User: A tryptophan sits on a strand at this site on the small subunit of 3-isopropylmalate dehydratase, from Pseudomonadota. How does the starting nanobody meet it?

The target sequence is: MDPFIRIEGRAYPLGRPNIDTDTIIAAKWLKTISRKGLGKAAFETVRSEPGNVFNDPRFKDAPIIIAGENFGCGSSREHAAWAMIDMGIRVIIAPSFSDIFAGNAFRNGILTVTLSEDQVNCLLRAAEQQPITVDLETCTIATPSDWYRFEIEPFRQDCLLKGFDEIAITLELDVTIAVYEAQRELDTPWIFRKVI

The starting nanobody is: QVQLVESGGGLVQPGGSLRLSCAASGIIFRGNMMGWYRQAPGKQRELVARSIGPTVTYYADSVKGRFTISRDNDKSTVYLQMNSLKPEDTAVYYCNIQWYGAGSTHSDSSWGQGTQVTVSS

Structure prediction before any mutation:
């Protein structure tokens, strides 16, 4: 995947809670479309609505989506992340994400940014008129009028900055998991004793 | 206990240049917003320039191309280089820093006392 330090562009002000993976990419597209075709099928039902943000020429080719809480809920299929990449999305900003989707997004080089609901509402309003700059090196999101700081796990930040591929990311995650499991054994030895 | 001290203001002729400095103490610079604002008599304080981290900058339209914000993290100092000064640039210039505390969803800020810039013949 391509390295990612900073993105400046428009953002789709989607603003909807509970966007599930079937809304991102319907199951019927998963067996008949290569990865490279998934972006055209992304958000098919939303695109059929009058006045939707994905057909609004103000946001054409935007690299950023601003959504409501619980983005990527539903099934665990990685096809939702593939559809986002093929659509040209590199950053998704929301109050919360499903853990499985956030993991799939990360493995595919997509930054998921969690901000408070109030911050997201401010960004939704700003995105109607202004471009947004997301800087992964400083962990900031800026508009001409406002700025926000976000948190990201240092391992994920480093992987996205360097553009690690899916295999390299998997190897790095295995080391992180092993460190976590070792710490749990030190903290709660009674759980691990006599297991197998 | 963030403290900001501006310097470098003064009287200058139209077309001249000044460099404002703002020395900060009590804060780590990386990842913070540093900004210059100005207030002319009888007017509201307005943004002049802002720097978010070392690489993202914004300028008011009225100063774009003439003013440059920069920072020196080793000296904990932010600068405003002002070139091609006009009488309309006459104001008190204030340094502002904003940061996020650990786990906070809103920024904290601190202001300097201001430095006078006067552009007149």
């Amino acid at each position: 995947m391509d390295p990612f330090i900073r993105i400046e562009g428009r953002a789709y002000p989607l603003g909807r809670p509970n966007i599930d993976t079937d809304t991102i990419i319907a199951a019927k597209w998963l067996k008949t479309i290569s990865r490279k075709g998934l972006g055209k099928a992304a958000f098919e039902t939303v695109r059929s609505e009058p006045g939707n943000v994905f057909n609004d020429p103000r946001f054409k080719d935007a690299p950023i989506i601003i959504a409501g809480e619980n983005f990527g809920c539903g099934s665990s299929r990685e096809h939702a992340a593939w559809a986002m990449i093929d659509m040209g999305i590199r950053v998704i900003i929301a109050p919360s994400f499903s853990d499985i989707f956030a993991g799939n997004a990360f493995r595919n080089g997509i930054l998921t940014v969690t901000l408070s609901e109030d911050q997201v509402n401010c960004l939704l309003r700003a995105a109607e008129q202004q471009p947004i700059t997301v800087d992964l090196e400083t962990c900031t999101i800026a508009t001409p009028s406002d700025w926000y700081r976000f948190e990201i796990e240092p391992f994920r930040q480093d992987c996205l900055l360097k553009g690690f591929d899916e295999i390299a990311i998997t190897l790095e995650l295995d080391v992180t998991i092993a460190v976590y499991e070792a710490q749990r054994e030190l903290d709660t030895p009674w759980i691990f004793r006599k297991v197998i | 206990q963030v403290q900001l001290v501006e310097s470098g203001g003064g009287l200058v002729q139209p077309g001249g240049s000044l460099r404002l400095s703002c020395a900060a103490s009590g804060i780590i610079f990386r990842g913070n917003m540093m900004g210059w604002y100005r207030q002319a008599p009888g007017k509201q304080r307005e943004l002049v320039a802002r720097s978010i981290g070392p690489t993202v900058t914004y300028y008011a339209d009225s100063v774009k191309g003439r003013f440059t914000i920069s920072r020196d993290n080793d000296k904990s100092t932010v600068y405003l280089q002002m070139n091609s000064l006009k009488p309309e640039d006459t104001a008190v210039y204030y340094c502002n820093i904003q940061w996020y505390g650990a786990g906070s969803t809103h920024s904290d800020s601190s202001w300097g006392q201001g430095t006078q810039v006067t552009v007149s013949s």

Model: Every structure here is modelled, and every verdict on binding is a prediction drawn from that model, not a measurement. Numbering is sequential along each chain, rather than by an antibody scheme. The binder's Met33 in CDR1, Ile52 in CDR2, and Gln98 and Tyr100 in CDR3 surround that tryptophan, the target's Trp147.

User: What happens with alanine in place of Val56 and lysine in place of Tyr100?

Model: The candidate shows a large predicted loss. Binder Tyr100 lay against target Trp147, Tyr148 and Arg149, hydrogen bonding to Trp147's backbone, while Val56 only grazed the target. No reliable pose emerges. Losing the ring may matter, but the mutations are untested separately.

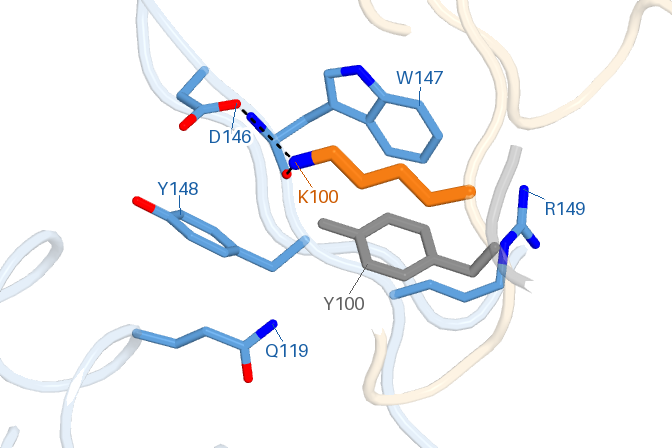
Lysine in place of Tyr100 near target Trp147, Tyr148 and Arg149, with the old side chain gray, the new orange and the target blue. Each close-up shows one of several predicted models, with close polar atoms joined by dashes; some don't hold up in repeat predictions, and the text doesn't count them.

User: And lysine in place of Ile52, with phenylalanine in place of Tyr58?

Model: This ranks far worse, with no dependable pose. Binder Ile52 rested on target Thr140 and Trp147, where a charge may be unwelcome. Binder Tyr58 covered target Ala142, Thr143 and Pro144.

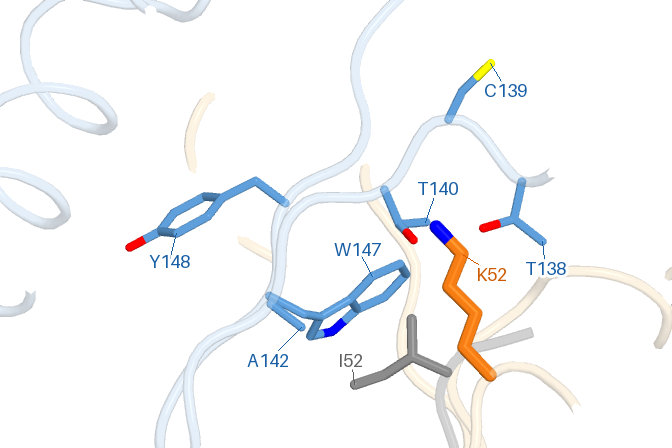
Lysine in place of Ile52, near target Thr140 and Trp147.

User: What about phenylalanine in place of Tyr58 alone?

Model: It outperforms the start in silico and becomes the current lead. The ring keeps its packing but gives up the hydrogen bond to target Ala142's backbone, so the hydroxyl seems dispensable. This also implicates lysine in the previous loss.

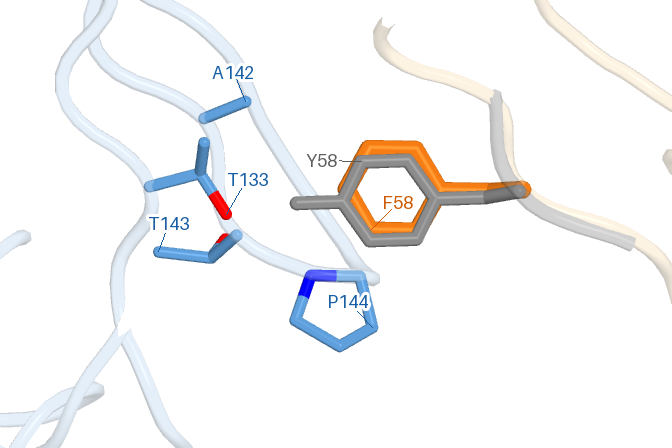
Phenylalanine in place of Tyr58, beside target Ala142, Thr143 and Pro144.

User: How does methionine in place of Phe58 fare?

Model: The predicted effect is strongly negative. Methionine reaches the same target residues, Ala142 through Pro144, so contacts alone don't explain it. A flat, rigid ring may fit better than a flexible chain.

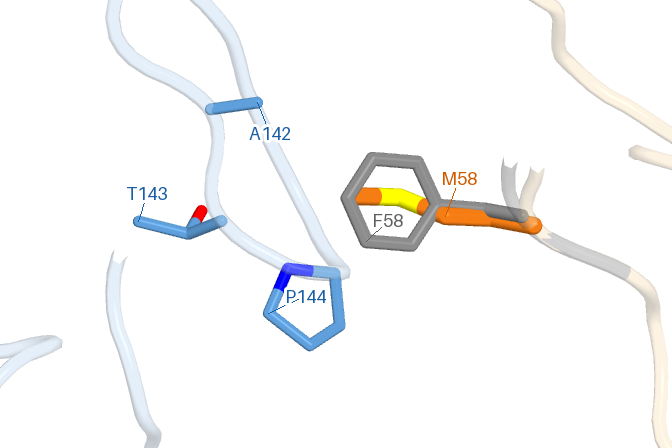
Methionine in place of Phe58, beside target Ala142, Thr143 and Pro144.

User: Lysine in place of Arg50?

Model: It ranks about level, so arginine stays. Binder Arg50 only brushes the target in the current lead, whereas lysine hydrogen bonds to the backbone of target Thr143, Pro144 and Asp146. Binder Ile52 also gains target Ala142, yet these additions bring no predicted advantage.

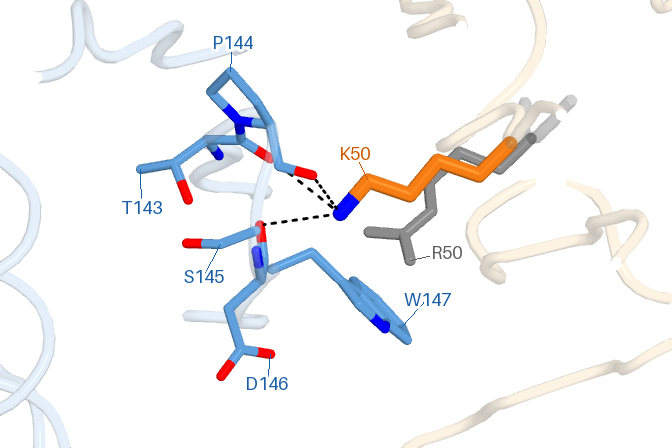
Lysine in place of Arg50, near target Thr143, Pro144 and Asp146.

User: What does serine in place of Gly31 do?

Model: The prediction is essentially unchanged, and glycine is kept. Serine settles against target Thr138, which glycine only skimmed, but that small contact apparently adds little.

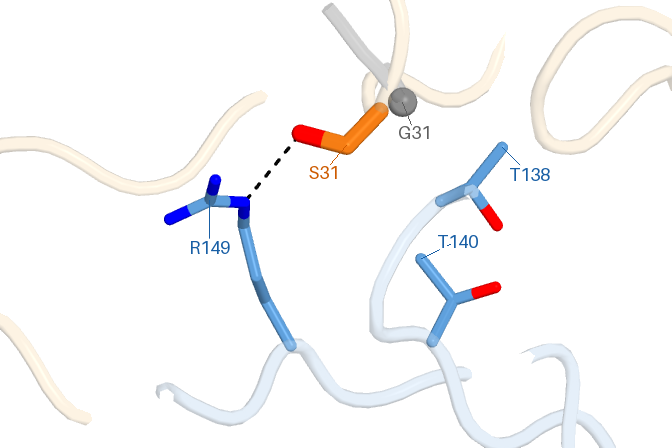
Serine in place of Gly31, near target Thr138.

User: Consider arginine in place of Gly103 and valine in place of Thr105.

Model: Together they underperform badly in silico. Binder Gly103 had no stable contact, while Thr105 leaned on target Ser116 and hydrogen bonded through its backbone to target Gln119. With no trustworthy pose, either mutation could be responsible, perhaps by reshaping CDR3.

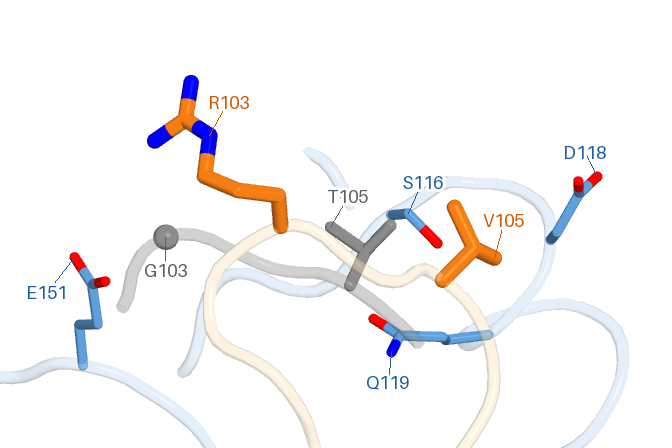
Arginine in place of Gly103 and valine in place of Thr105, with target Ser116 and Gln119.

User: And proline in place of Val56, plus asparagine in place of Phe58?

Model: A large predicted loss follows, and the pose is uncertain. Asparagine removes the binder's ring from target Ala142 through Pro144, and proline may strain the backbone where valine made only glancing contact. Their shares cannot be separated.

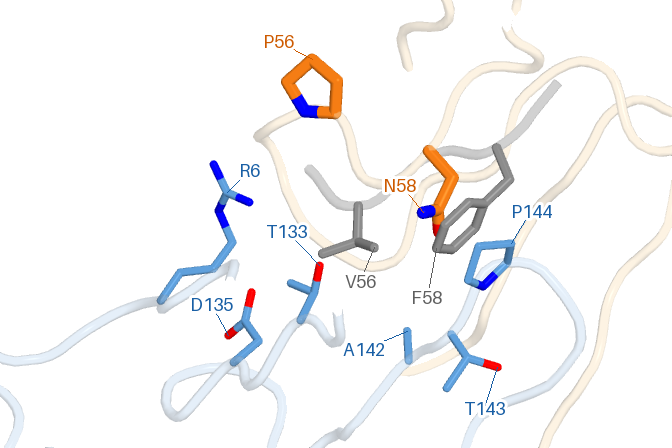
Proline in place of Val56 and asparagine in place of Phe58, with target Arg6, Ala142 and Pro144.

User: How about glycine in place of Pro54 and threonine in place of Val56?

Model: This candidate ranks better and is now the current lead. Threonine, valine's size but polar, packs against target Thr133 and hydrogen bonds to target Arg6, a bond binder Thr55 gives up. Glycine drops proline's faint contact with target Thr138, and binder Arg50 gains a bond to target Thr143's backbone. Either mutation may drive the gain.

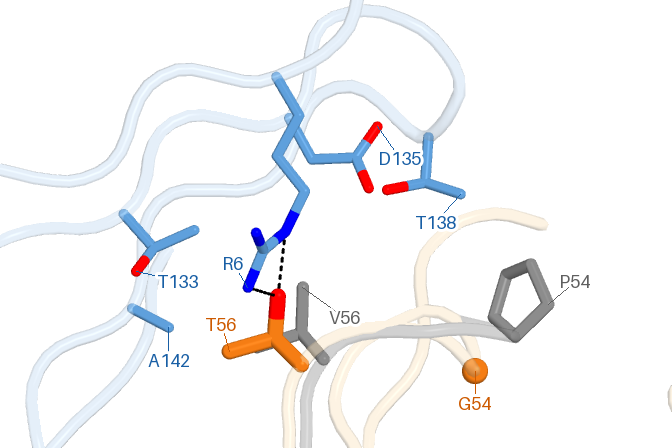
Glycine in place of Pro54 and threonine in place of Val56, with target Arg6, Thr133 and Thr138.

User: What comes of histidine in place of Arg30 and valine in place of Thr55?

Model: The predicted effect is negative. Binder Arg30 hydrogen bonded to target Glu137's backbone and, through its own backbone, to target Arg149; histidine hardly reaches them, though binder Gly31 picks up the Arg149 bond. Valine trades threonine's bond to target Asp135 for packing against target Arg6, which binder Thr56 stops bonding. The thinner polar network probably accounts for the loss.

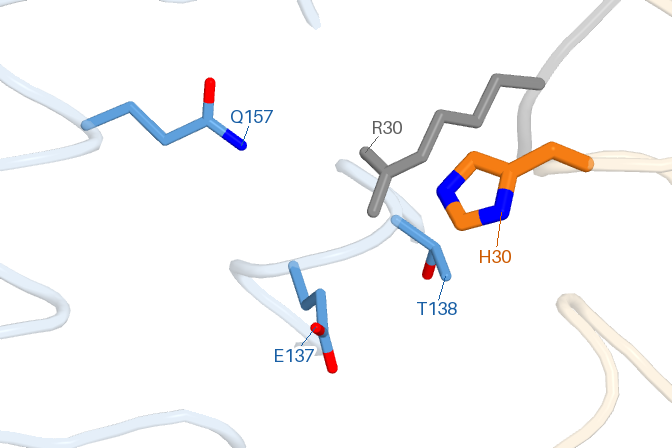
Histidine in place of Arg30, near target Glu137 and Thr138.

User: Glutamate in place of Thr56?

Model: It ranks far worse. Glutamate forms a salt bridge with target Arg6 but lies near the like-charged target Glu8. Binder Ile52 loses target Thr140, and binder Thr55 switches from target Asp135 to Arg6. Repulsion and rearrangement plausibly outweigh the salt bridge.

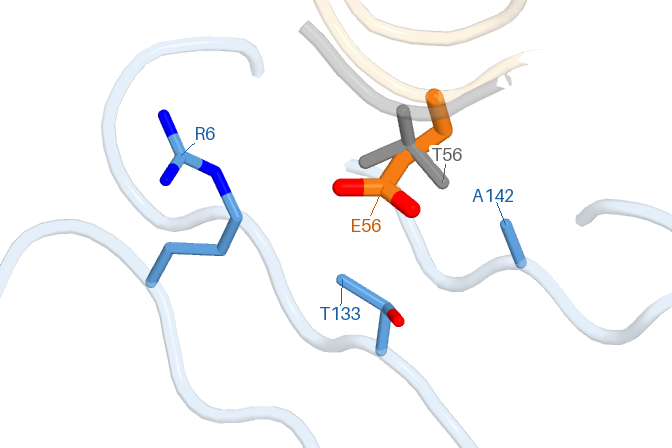
Glutamate in place of Thr56, beside target Arg6 and Thr133.

User: What about glutamine in place of Gly31 with histidine in place of Thr56?

Model: The pair brings a steep predicted loss and no credible pose. Both enlarge small binder residues, Gly31 near target Thr138 and Thr56 against target Arg6 and Thr133, so crowding at either is possible.

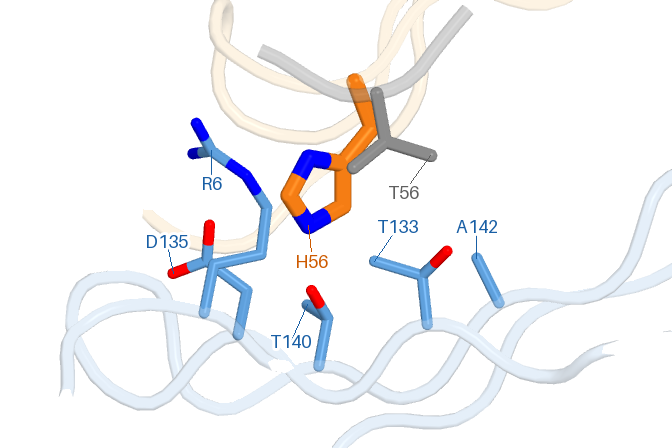
Histidine in place of Thr56, near target Arg6 and Thr133.

User: And valine in place of Ile52 with proline in place of Ala102?

Model: These give a predicted gain, and both enter the current lead. Valine keeps isoleucine's packing against target Thr140, Ala142 and Trp147, while proline, like alanine, makes no lasting contact. The contacts leave the gain unexplained; a neater fit or a stiffer CDR3 could contribute.

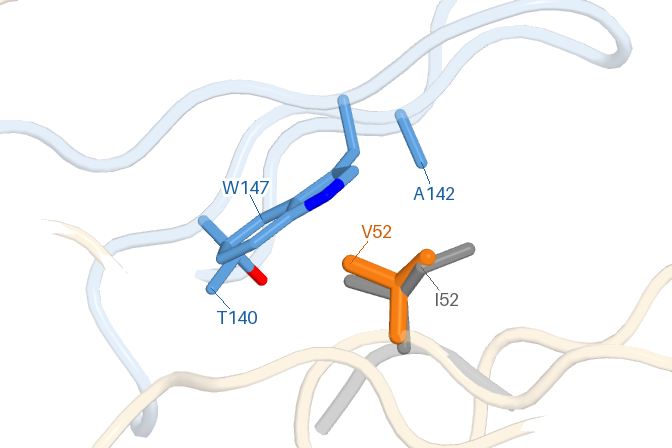
Valine in place of Ile52, beside target Thr140, Ala142 and Trp147.

User: How do phenylalanine in place of Gly54 and leucine in place of Phe58 compare?

Model: They underperform heavily in silico, leaving no convincing pose. Binder Gly54 had no steady partner, while Phe58 covered target Ala142 through Pro144. The loss fits a need for that ring, though new bulk at position 54 could also interfere.

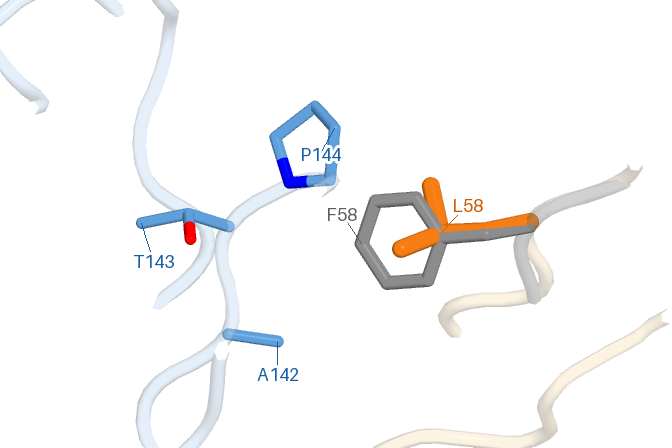
Leucine in place of Phe58, near target Ala142, Thr143 and Pro144.

User: Glutamine in place of Gly53 and histidine in place of Thr55?

Model: The predicted effect is sharply negative. Glutamine packs against target Thr138, which glycine only grazed, and histidine, like threonine here, makes little contact. Binder Thr56 loses its bond to target Arg6 and binder Thr105 leaves target Ser116, suggesting that the added bulk shifts the nanobody.

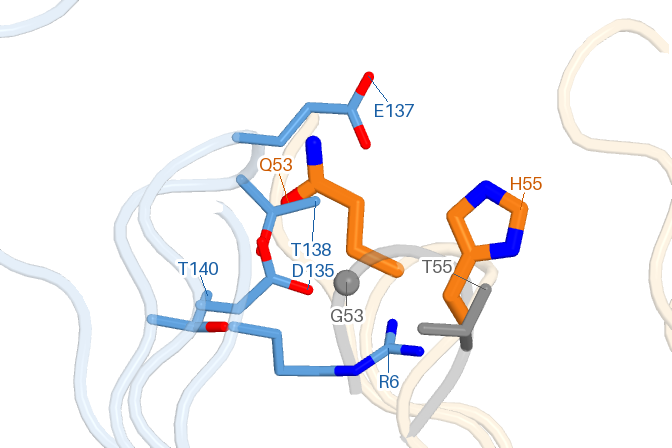
Glutamine in place of Gly53 and histidine in place of Thr55, with target Arg6 and Thr138.

User: What about asparagine in place of Arg30 and tyrosine in place of Trp99?

Model: This candidate ranks worse. Shorter asparagine loses the binder's hydrogen bonds to target Glu137 and Arg149, merely brushing Thr138. Both rings at binder position 99 scarcely meet target Trp147, so position 30 is the likelier cause, though it is not isolated.

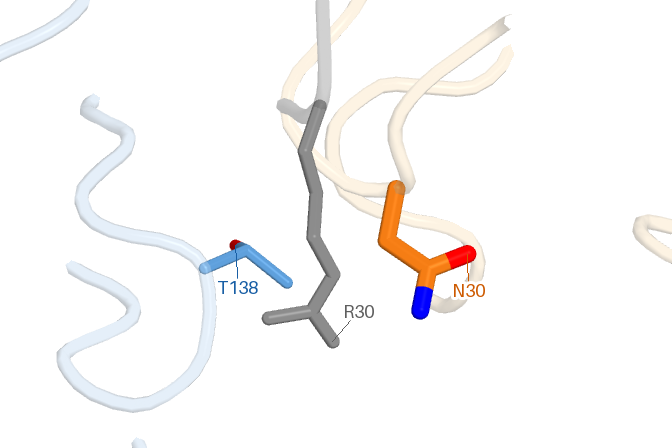
Asparagine in place of Arg30, near target Thr138.

User: Which design comes out best overall?

Model: The current lead, which ranks far better than the start and has a confidently predicted interface. It carries valine in place of Ile52, glycine in place of Pro54, threonine in place of Val56, phenylalanine in place of Tyr58 and proline in place of Ala102.

Its sequence is: QVQLVESGGGLVQPGGSLRLSCAASGIIFRGNMMGWYRQAPGKQRELVARSVGGTTTFYADSVKGRFTISRDNDKSTVYLQMNSLKPEDTAVYYCNIQWYGPGSTHSDSSWGQGTQVTVSS

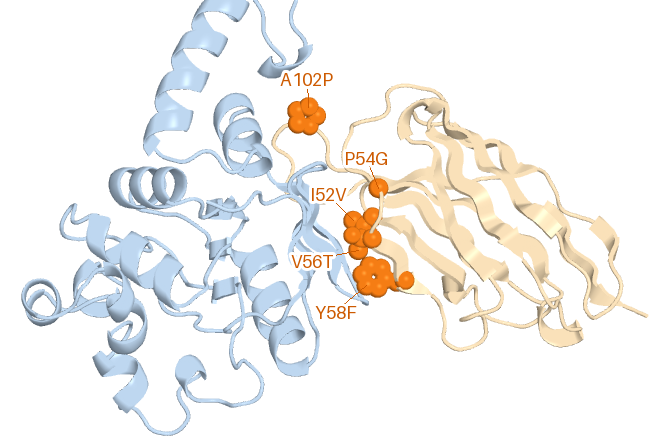
The final complex, with the target pale blue, the binder pale orange and side chains that differ from the start as orange spheres.

User: So what does this target want from a binder?

Model: The predictions favor enclosing target Trp147 with binder Met33, Gln98, Tyr100 and a compact hydrophobic residue at 52, although Met33 and Gln98 are never varied. They favor an aromatic ring at binder position 58 over target Ala142 through Pro144, with phenylalanine ahead of tyrosine, and small, neutral, polar threonine at 56, facing target Arg6.

Around that core, binder position 50 accepts arginine or lysine along the target backbone, long Arg30 reaches target Glu137, and Thr105 meets target Ser116 and Gln119. The predictions argue against losing the ring at 58 or putting negative charge at 56 and, less firmly because those mutations come in pairs, against charge at 52, lysine at 100, shorter residues at 30 and bulk across 53 to 56.